Substitutions in a minibinder against a cofilin-1-like protein

The target is cofilin-1-like isoform X1, from Tetrapoda.

Target sequence: MASGVVVSDGVIKMFNDMKVPKSSTPEEVKKRKKAVLFCLSEDKKDIILEEGKEILVGDVGRTVDDLYATFVKMLPDKDCRYALYDAIYETKESKKEDLVFIFWAPESALLKSKMIYARSKDAIKKKRTWIMHEF

Starting binder: QSEEEYFARLLAESARRFGPGGHLEIEMSESMREAALRYMQMSPEELRKISPEARRELFQIMALMAGSPSFREYFARLLAQ

A model of the two together, with the target as the first chain:
């Protein structure tokens, strides 16, 4: 199916950076993204990073004392968003860290916006799959 | 503040923000989904063995999942056991 929406290079790079972090120094770890939002461009043709809508690993427990509240506050009441969230958890065997993909479609968002974001989600999923496959 | 009070607050905020007609879709690994379900069934003593940061983050993810109508129904059945 042909899609009119293009996932920007900035979003693709962000997926790669969050999935396979290049840095390992304590200072570099603090600058890693904990959560990022992305959205459709104004003309609805691209999926782009939403500037200023991020949480850094180094901010958690310092300037961000309630991670959930901070994340939910970034989500608009009347429009849709996508998010990527790097969550830690423990299995019976080990502590793990996985990316969570979130599609936010609040009740008060316009129906047209909900439909466009829902259709555009496949473009993100395809890019995410290709990225994980190549690595 | 207890972890139960923290989680209840997260659920209340999630319910307020999402409402009955809101839609939230969450994609996570099967490993993470299994861990979340396991956490839901753990005793308080068992939960204390999980690192504090991992417990809080997973509770946060579960609170976001409660924003999904279909997952809220699933959660309600699970918690009613």
């Amino acid at each position: 199916m042909a899609s009119g929406v293009v996932v920007s290079d900035g979003v693709i790079k962000m997926f790669n950076d969050m999935k396979v972090p290049k840095s390992s120094t304590p200072e570099e770890v603090k600058k890693r993204k904990k959560a990022v939002l992305f959205c459709l461009s104004e003309d609805k043709k691209d999926i782009i990073l939403e500037e200023g809508k991020e949480i850094l690993v180094g901010d958690v427990g310092r300037t961000v004392d309630d991670l959930y509240a901070t994340f939910v506050k970034m989500l608009p009441d009347k429009d849709c968003r996508y998010a990527l969230y790097d969550a830690i958890y423990e299995t019976k065997e080990s502590k793990k860290e996985d990316l969570v993909f979130i599609f936010w479609a609040p009740e008060s968002a316009l129906l047209k916006s909900k439909m466009i974001y829902a259709r555009s989600k496949d473009a993100i999923k395809k890019k995410r799959t290709w990225i994980m496959h190549e690595f | 503040q207890s972890e139960e009070e923290y989680f209840a607050r997260l659920l209340a905020e999630s319910a307020r923000r999402f409402g009955p007609g809101g839609h939230l879709e969450i994609e996570m690994s099967e490993s993470m989904r299994e861990a979340a379900l396991r956490y839901m069934q753990m005793s308080p003593e068992e939960l204390r063995k999980i690192s504090p940061e991992a417990r809080r983050e997973l509770f946060q993810i579960m609170a976001l999942m409660a924003g999904s109508p279909s997952f809220r129904e699933y959660f309600a059945r699970l918690l009613a056991q």

All structures and binding effects described here are computed predictions, and none has been measured.

1. The first step applies Glu27Asp/Ala54Ile to the starting binder, which is the template until a better design replaces it. Glu27 pairs its backbone with the target's Phe101 and forms a salt bridge to Arg128, while Ala54 rests against the target's Tyr89 and Glu90. The modelled interface is essentially unchanged, so the template stays. Asp27 keeps the pairing and the bridge. Ile54 also reaches the target's Ile88 and Lys95, but binder residues Ile50 and Ser51 let go of Glu90, so gains and losses may cancel.

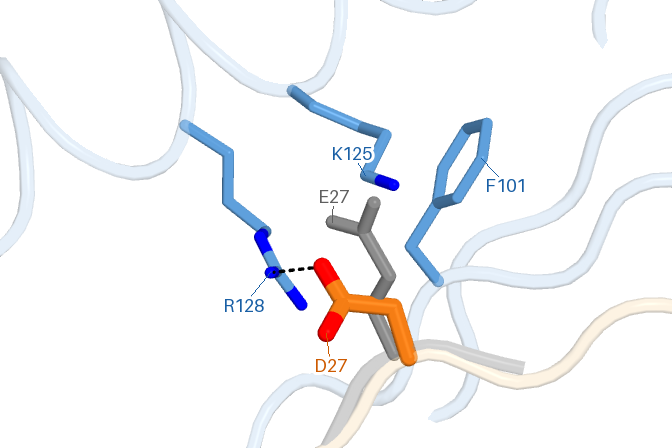
Glu27Asp beside the target's Phe101, Lys125 and Arg128, with the old side chain in gray, the new one in orange and target residues in blue. Throughout, dashed lines are the polar contacts of just the one model drawn; the description keeps to bonds found in a majority of the models.

2. Gln60Phe changes a helix 4 residue that touches the target's Leu67 and Tyr68 and hydrogen bonds to Tyr85. The modelled interface improves, and this becomes the template. Phe60 sits among the target's Tyr68, Phe71, Val72 and Tyr85, and the binder's Glu57 takes over the hydrogen bond to Tyr85. An aromatic ring probably suits this largely nonpolar patch better than an amide, especially when a neighbour can satisfy the tyrosine hydroxyl.

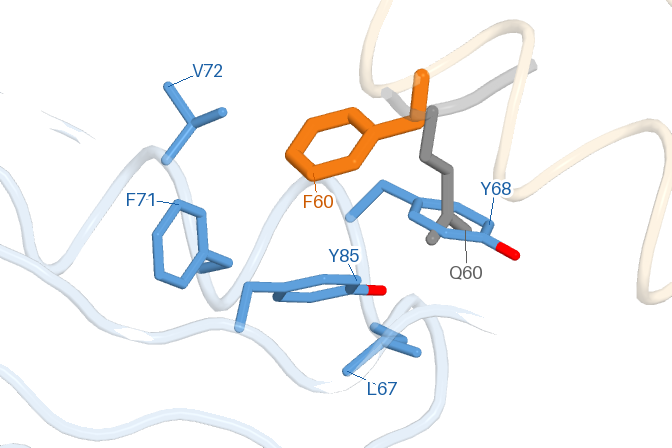
Gln60Phe with the target's Leu67, Tyr68, Phe71, Val72 and Tyr85.

3. Next comes Tyr6Phe/Pro20Thr. Tyr6, in helix 1, hydrogen bonds to the target's Asp66 and leans on Tyr68, while Pro20, in a loop, only grazes the target's Glu107. Together they make the modelled interface deteriorate, and both are dropped. Neither new residue holds a steady target contact. Removing the hydroxyl eliminates the bond to Asp66, and replacing proline may loosen the loop, so either could be responsible.

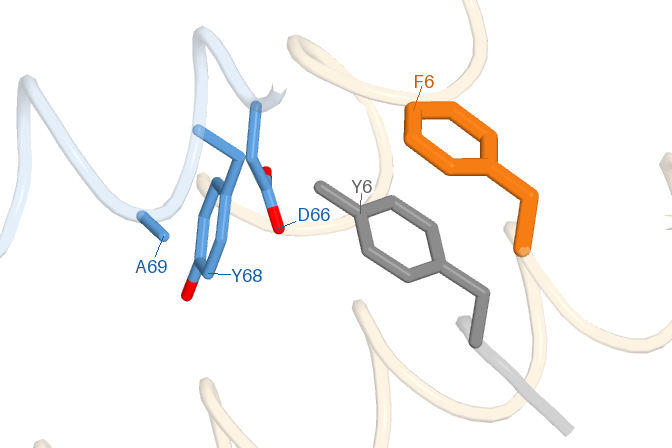
Tyr6Phe near the target's Asp66, Tyr68 and Ala69.

4. Leu24Trp enlarges a residue on the binder's first strand that lies against the target's Trp104. The modelled interface deteriorates, so leucine stays. Trp24 actually touches more of the target, adding Phe71, Leu75 and Ile102, and the contacts alone do not explain the result. Possibly the bulky ring is awkward to fit beside the paired strands.

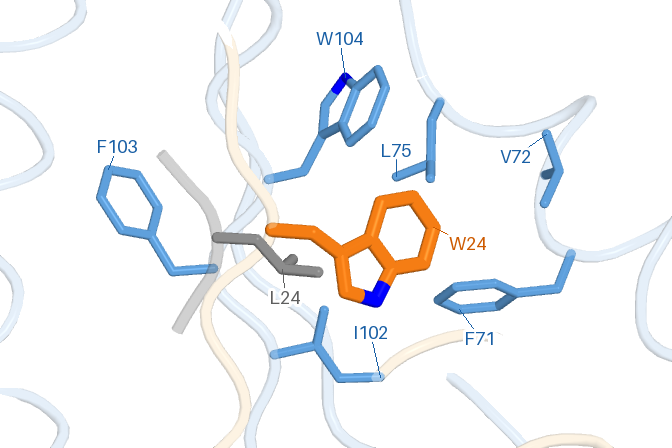
Leu24Trp among the target's Phe71, Val72, Leu75, Ile102, Phe103 and Trp104.

5. Ser31Thr/Met32Tyr alters adjacent residues in helix 2. Ser31 hydrogen bonds to the target's Tyr89, and Met32 nestles among its Ala87, Tyr89, Asp98 and Val100. The pair is discarded because the modelled interface deteriorates. Thr31 still touches Tyr89 but loses the hydrogen bond, and Tyr32 has the same neighbours as methionine. Further along, the binder's Arg38 loses its hold on the target's Glu90, Thr91 and Lys92. A rigid ring replacing a flexible chain may nudge the helix, though the two substitutions cannot be separated.

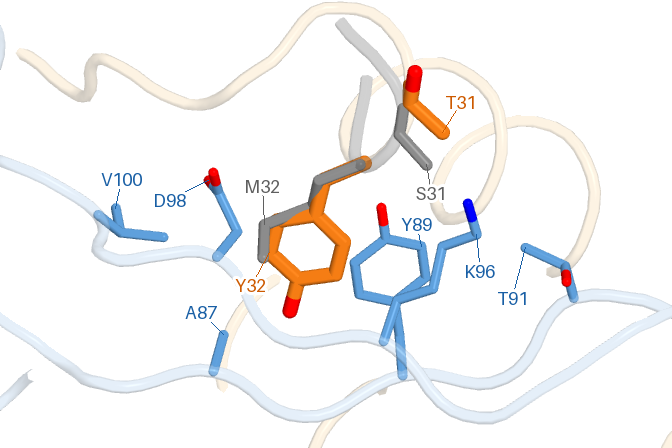
Ser31Thr/Met32Tyr with the target's Ala87, Tyr89, Thr91, Lys96, Asp98 and Val100.

6. Arg17Lys keeps a positive charge in helix 1. Arg17 forms a salt bridge with the target's Asp77, touches Trp104, and hydrogen bonds to the backbones of Leu75 and Glu107. Here the modelled interface improves, and Lys17 joins Phe60 in the template. Lysine retains the bridge and lies along the target's Val72 and Leu75, bonding to the backbone of each, while the Trp104 and Glu107 contacts lapse. Its compact ammonium group may fit these backbone oxygens better than the broad guanidinium does.

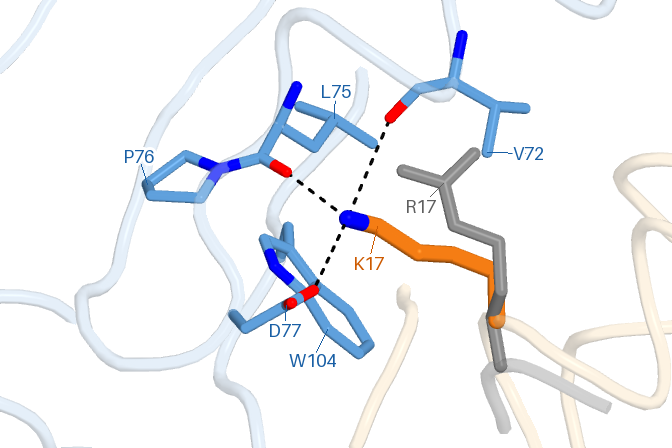
Arg17Lys, with the old binder laid onto the new pose, near the target's Val72, Leu75, Pro76, Asp77 and Trp104.

7. Both substitutions in Glu57Lys/Ala63Pro fall in helix 4. Glu57 forms a salt bridge with the target's Lys34, hydrogen bonds to Tyr85 and touches Ile88. Ala63 meets the target's Tyr68 and makes a backbone hydrogen bond to it. The modelled interface deteriorates sharply, and the template stands. Lys57 loses both polar interactions and places a positive charge near the target's Lys95. Pro63 loses the bond to Tyr68 and, lacking an amide hydrogen, may disrupt the helix. Either could plausibly do considerable harm.

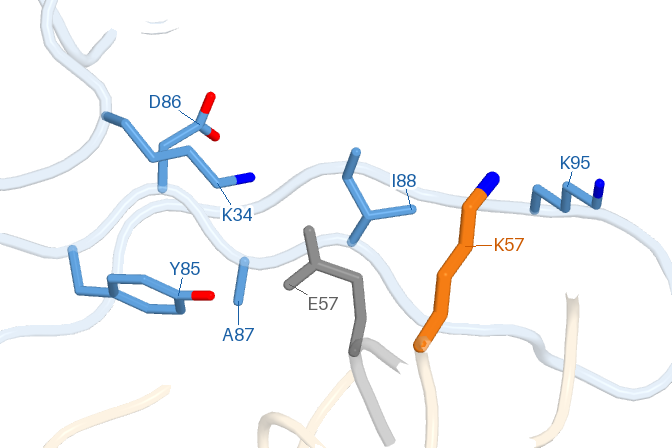
Glu57Lys with the target's Lys34, Tyr85, Asp86, Ala87, Ile88 and Lys95.

8. Leu24Phe/Glu30Gln revisits the leucine beside the target's Trp104 and neutralizes a helix 2 residue with no steady target contact. A large deterioration of the modelled interface follows, and neither is kept. Phe24 adds the target's Ile102, and Gln30 remains out of contact. Elsewhere, the binder's Phe18, Ile61 and Ala63 lose interactions with the target's Leu75, Ala87 and Tyr68, respectively. As with tryptophan, a ring at 24 may disturb the surrounding fit, although Gln30 could share the blame.

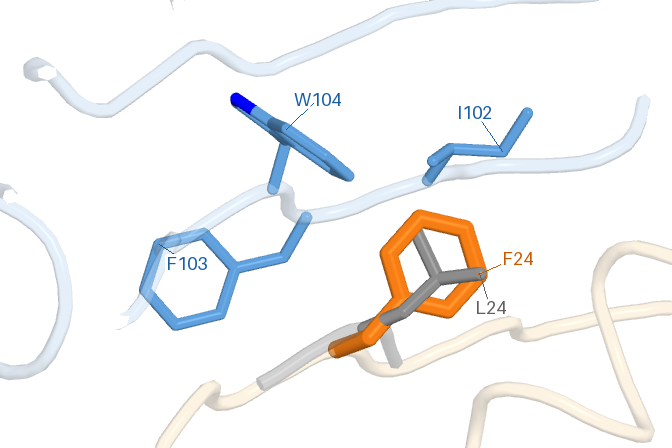
Leu24Phe beside the target's Ile102, Phe103 and Trp104.

9. Leu24Glu puts a charge at the same position, where leucine contacts the target's Trp104. The modelled interface deteriorates and the template is retained. Glu24 makes only marginal contact with the target's Phe103 and Trp104, and a carboxylate is probably poorly accommodated in such nonpolar surroundings. Taken with the aromatic variants, this suggests that the site prefers a hydrophobic side chain of moderate size.

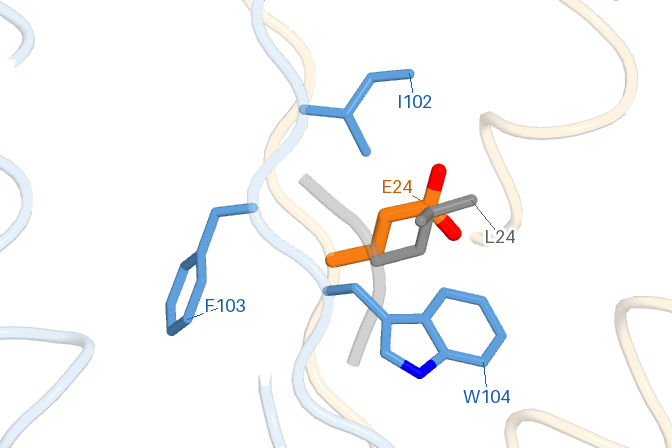
Leu24Glu beside the target's Ile102, Phe103 and Trp104.

10. In Glu25Asp/Arg33Tyr, the strand residue Glu25 pairs its backbone with the target's Phe103, rests on that residue and forms a salt bridge to Lys121. Arg33, in helix 2, has no lasting target contact. With these changes the modelled interface deteriorates, so they go no further. Asp25 preserves the same interactions and Tyr33 makes none, leaving no clear explanation in the contacts. Aspartate's lower preference for strands is one possibility.

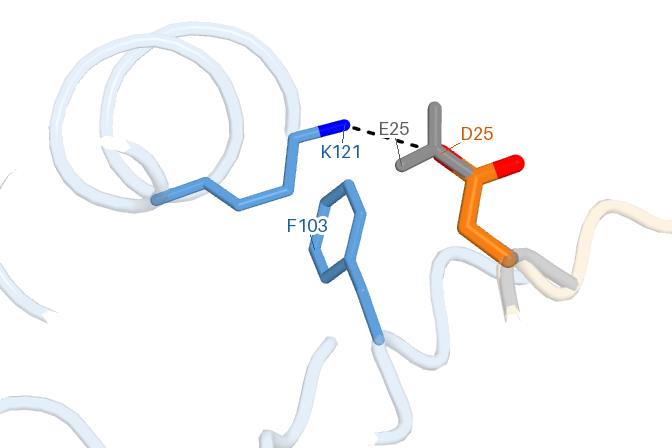
Glu25Asp with the target's Phe103 and Lys121.

11. Ser31Glu/Arg33Lys replaces the serine that hydrogen bonds to the target's Tyr89, along with the noncontacting arginine. The modelled interface holds about level, and the template is unchanged. Glu31 keeps the hydrogen bond and adds a salt bridge to the target's Lys96, while Lys33 stays clear. However, the binder's Met32 loses the target's Val100, and its Arg38 loses Glu90 and Lys92. These losses may offset a bridge that, at a protein surface, is often worth little.

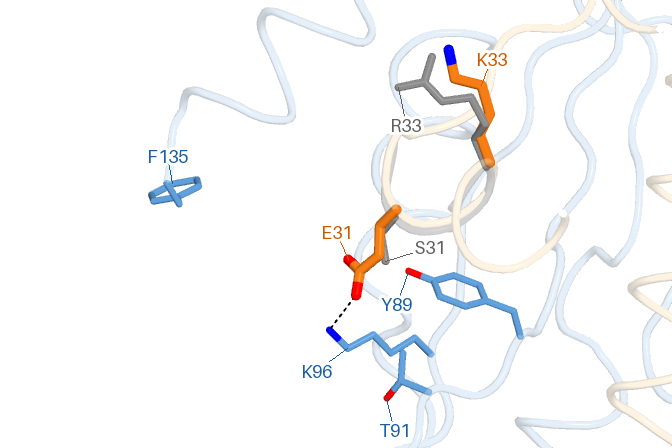
Ser31Glu/Arg33Lys with the target's Tyr89, Thr91, Lys96 and Phe135.

12. Pro20Leu changes only the loop proline that brushes the target's Glu107. The modelled interface deteriorates, so proline remains. Leu20 finds no steady partner, and the binder's Phe18 loses contact with the target's Leu75. Since the design carrying Thr20 also fares worse, proline probably matters by shaping the turn from helix 1 into the strand.

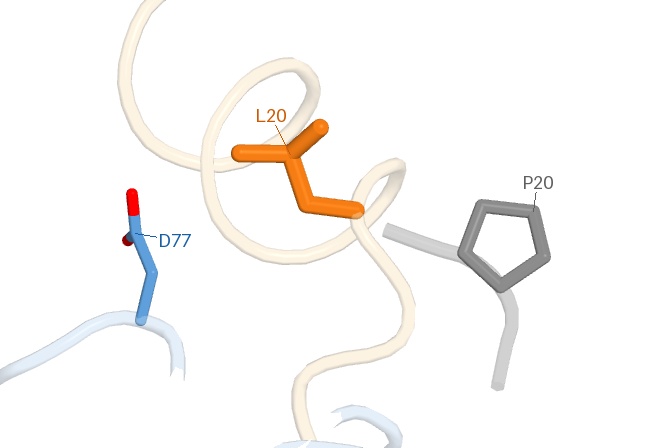
Pro20Leu, with the old binder laid onto the new pose, and the target's Asp77.

13. Ser14Ile/Ala35Thr introduces branched side chains in helices 1 and 2. Ser14 hydrogen bonds to the target's Tyr68, and Ala35 touches its Tyr89. The modelled interface improves, and both enter the template. Ile14 trades the hydrogen bond for nonpolar contact with the target's Val72, while Thr35 stays against Tyr89. The binder's Tyr6 regains the target's Asp66 and Tyr68, and its Glu13 no longer sits near the like-charged Asp66. Better packing and less repulsion may both help, but neither substitution is tested alone.

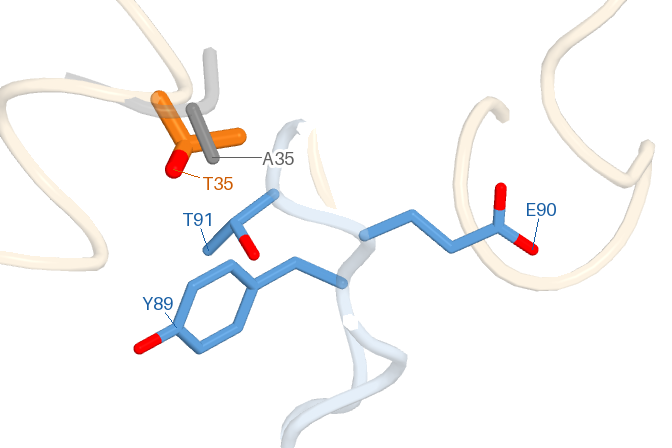
Ala35Thr with the target's Tyr89, Glu90 and Thr91.

14. Glu27Ala removes a carboxylate that, in this template, forms salt bridges with the target's Lys125 and Arg128, on a residue whose backbone pairs with Phe101. There is no appreciable change in the modelled interface, and Glu27 stays. Ala27 keeps the pairing and touches the target's Ile131 and Glu134, while the binder's Ile26 and Met28 gain backbone bonds to the target's Phe135 and His133. The bridges thus appear dispensable, though these new bonds may be compensating.

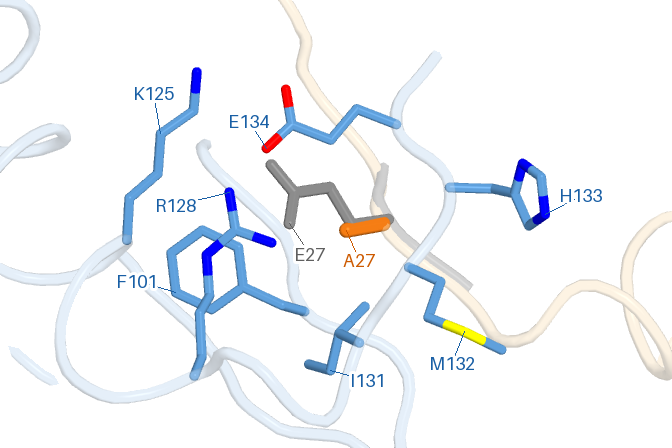
Glu27Ala with the target's Phe101, Lys125, Arg128 and Ile131 through Glu134.

15. Phe18Gln/Ala54Tyr removes a ring from helix 1 and adds one to helix 4. Phe18 touches the target's Trp104 and Pro106 and shares a backbone hydrogen bond with Glu107, while Ala54 lies against the target's Tyr89 and Glu90. The result is an improved modelled interface and a new template. Gln18 gives up Pro106 but keeps the rest. Tyr54 extends to the target's Ile88 and Lys95, and the binder's Ser51 gains a hydrogen bond to Lys95. Ile54 reaches the same residues in step 1 without net benefit, so size alone seems insufficient. Tyrosine may fit this partly polar surface better, or Gln18 may supply the gain.

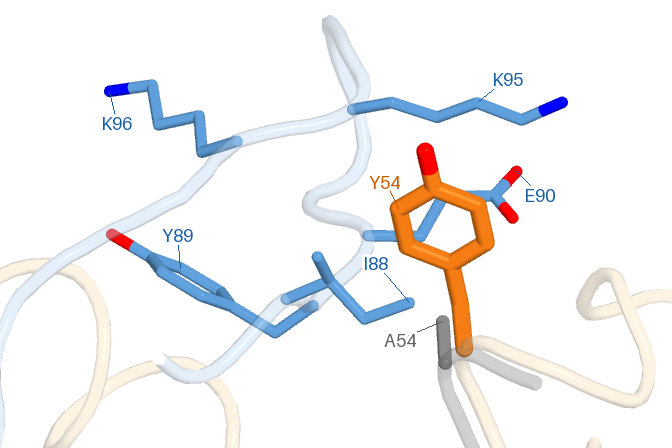
Ala54Tyr with the target's Ile88, Tyr89, Glu90, Lys95 and Lys96.

16. Ile14His/Arg16Tyr alters helix 1, where Ile14 contacts the target's Val72 and Arg16 forms a salt bridge with its Asp77. The modelled interface deteriorates markedly, and the pair is rejected. His14 touches the target's Trp104 instead, Tyr16 has no steady contact, and the binder's Lys17 no longer lies against the target's Val72 and Leu75. Losing nonpolar packing and a salt bridge together probably unseats this part of the helix.

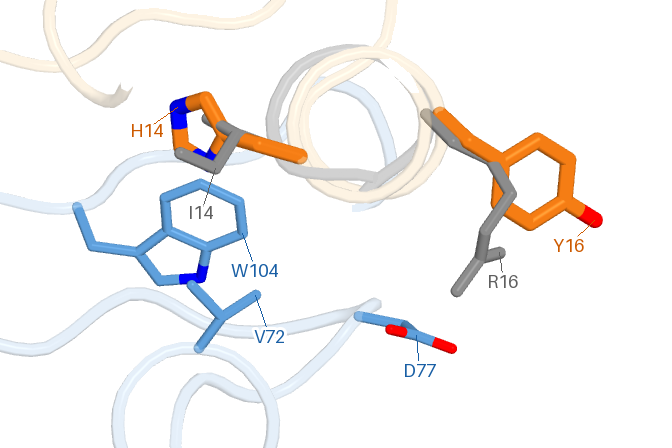
Ile14His/Arg16Tyr with the target's Val72, Asp77 and Trp104.

The best design comes from step 15 and carries Ser14Ile/Arg17Lys/Phe18Gln/Ala35Thr/Ala54Tyr/Gln60Phe. Its modelled interface is confidently predicted and greatly improved over the start.

Final binder: QSEEEYFARLLAEIARKQGPGGHLEIEMSESMRETALRYMQMSPEELRKISPEYRRELFFIMALMAGSPSFREYFARLLAQ

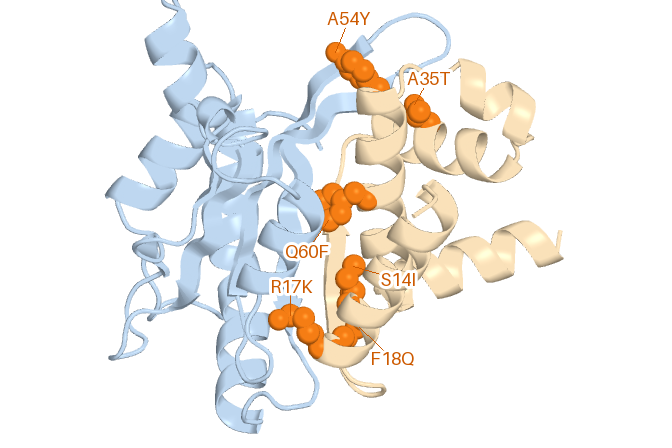
The final complex, with the target in pale blue, the binder in pale orange and side chains that differ from the start as orange spheres.

The predictions favor a binder that pairs a strand with the target's Phe101 to Ala105, through binder positions 23, 25 and 27, and surrounds it with well-fitted helices. The nonpolar patch around the target's Tyr68, Phe71 and Val72 suits Phe60 and probably Ile14, while Leu24 is the best residue tried against Trp104. Around the target's Tyr89, the favored design has a hydrogen-bonding residue at 31, flexible Met32, small Thr35 and aromatic Tyr54. It also complements the target's polar groups, with Lys17 and Arg16 facing Asp77, Glu57 facing Lys34 and Tyr85, Glu25 facing Lys121, and the Tyr6 hydroxyl facing Asp66. The side chain at 27 appears tolerant.

The predictions argue against rings or a negative charge at 24 and against replacing Pro20. With less certainty, because the substitutions come in pairs, they also disfavor a positive charge at 57, proline at 63, tyrosine at 32, aspartate at 25, and histidine at 14 with tyrosine at 16. Of the retained substitutions, only Phe60 and Lys17 show a predicted benefit on their own.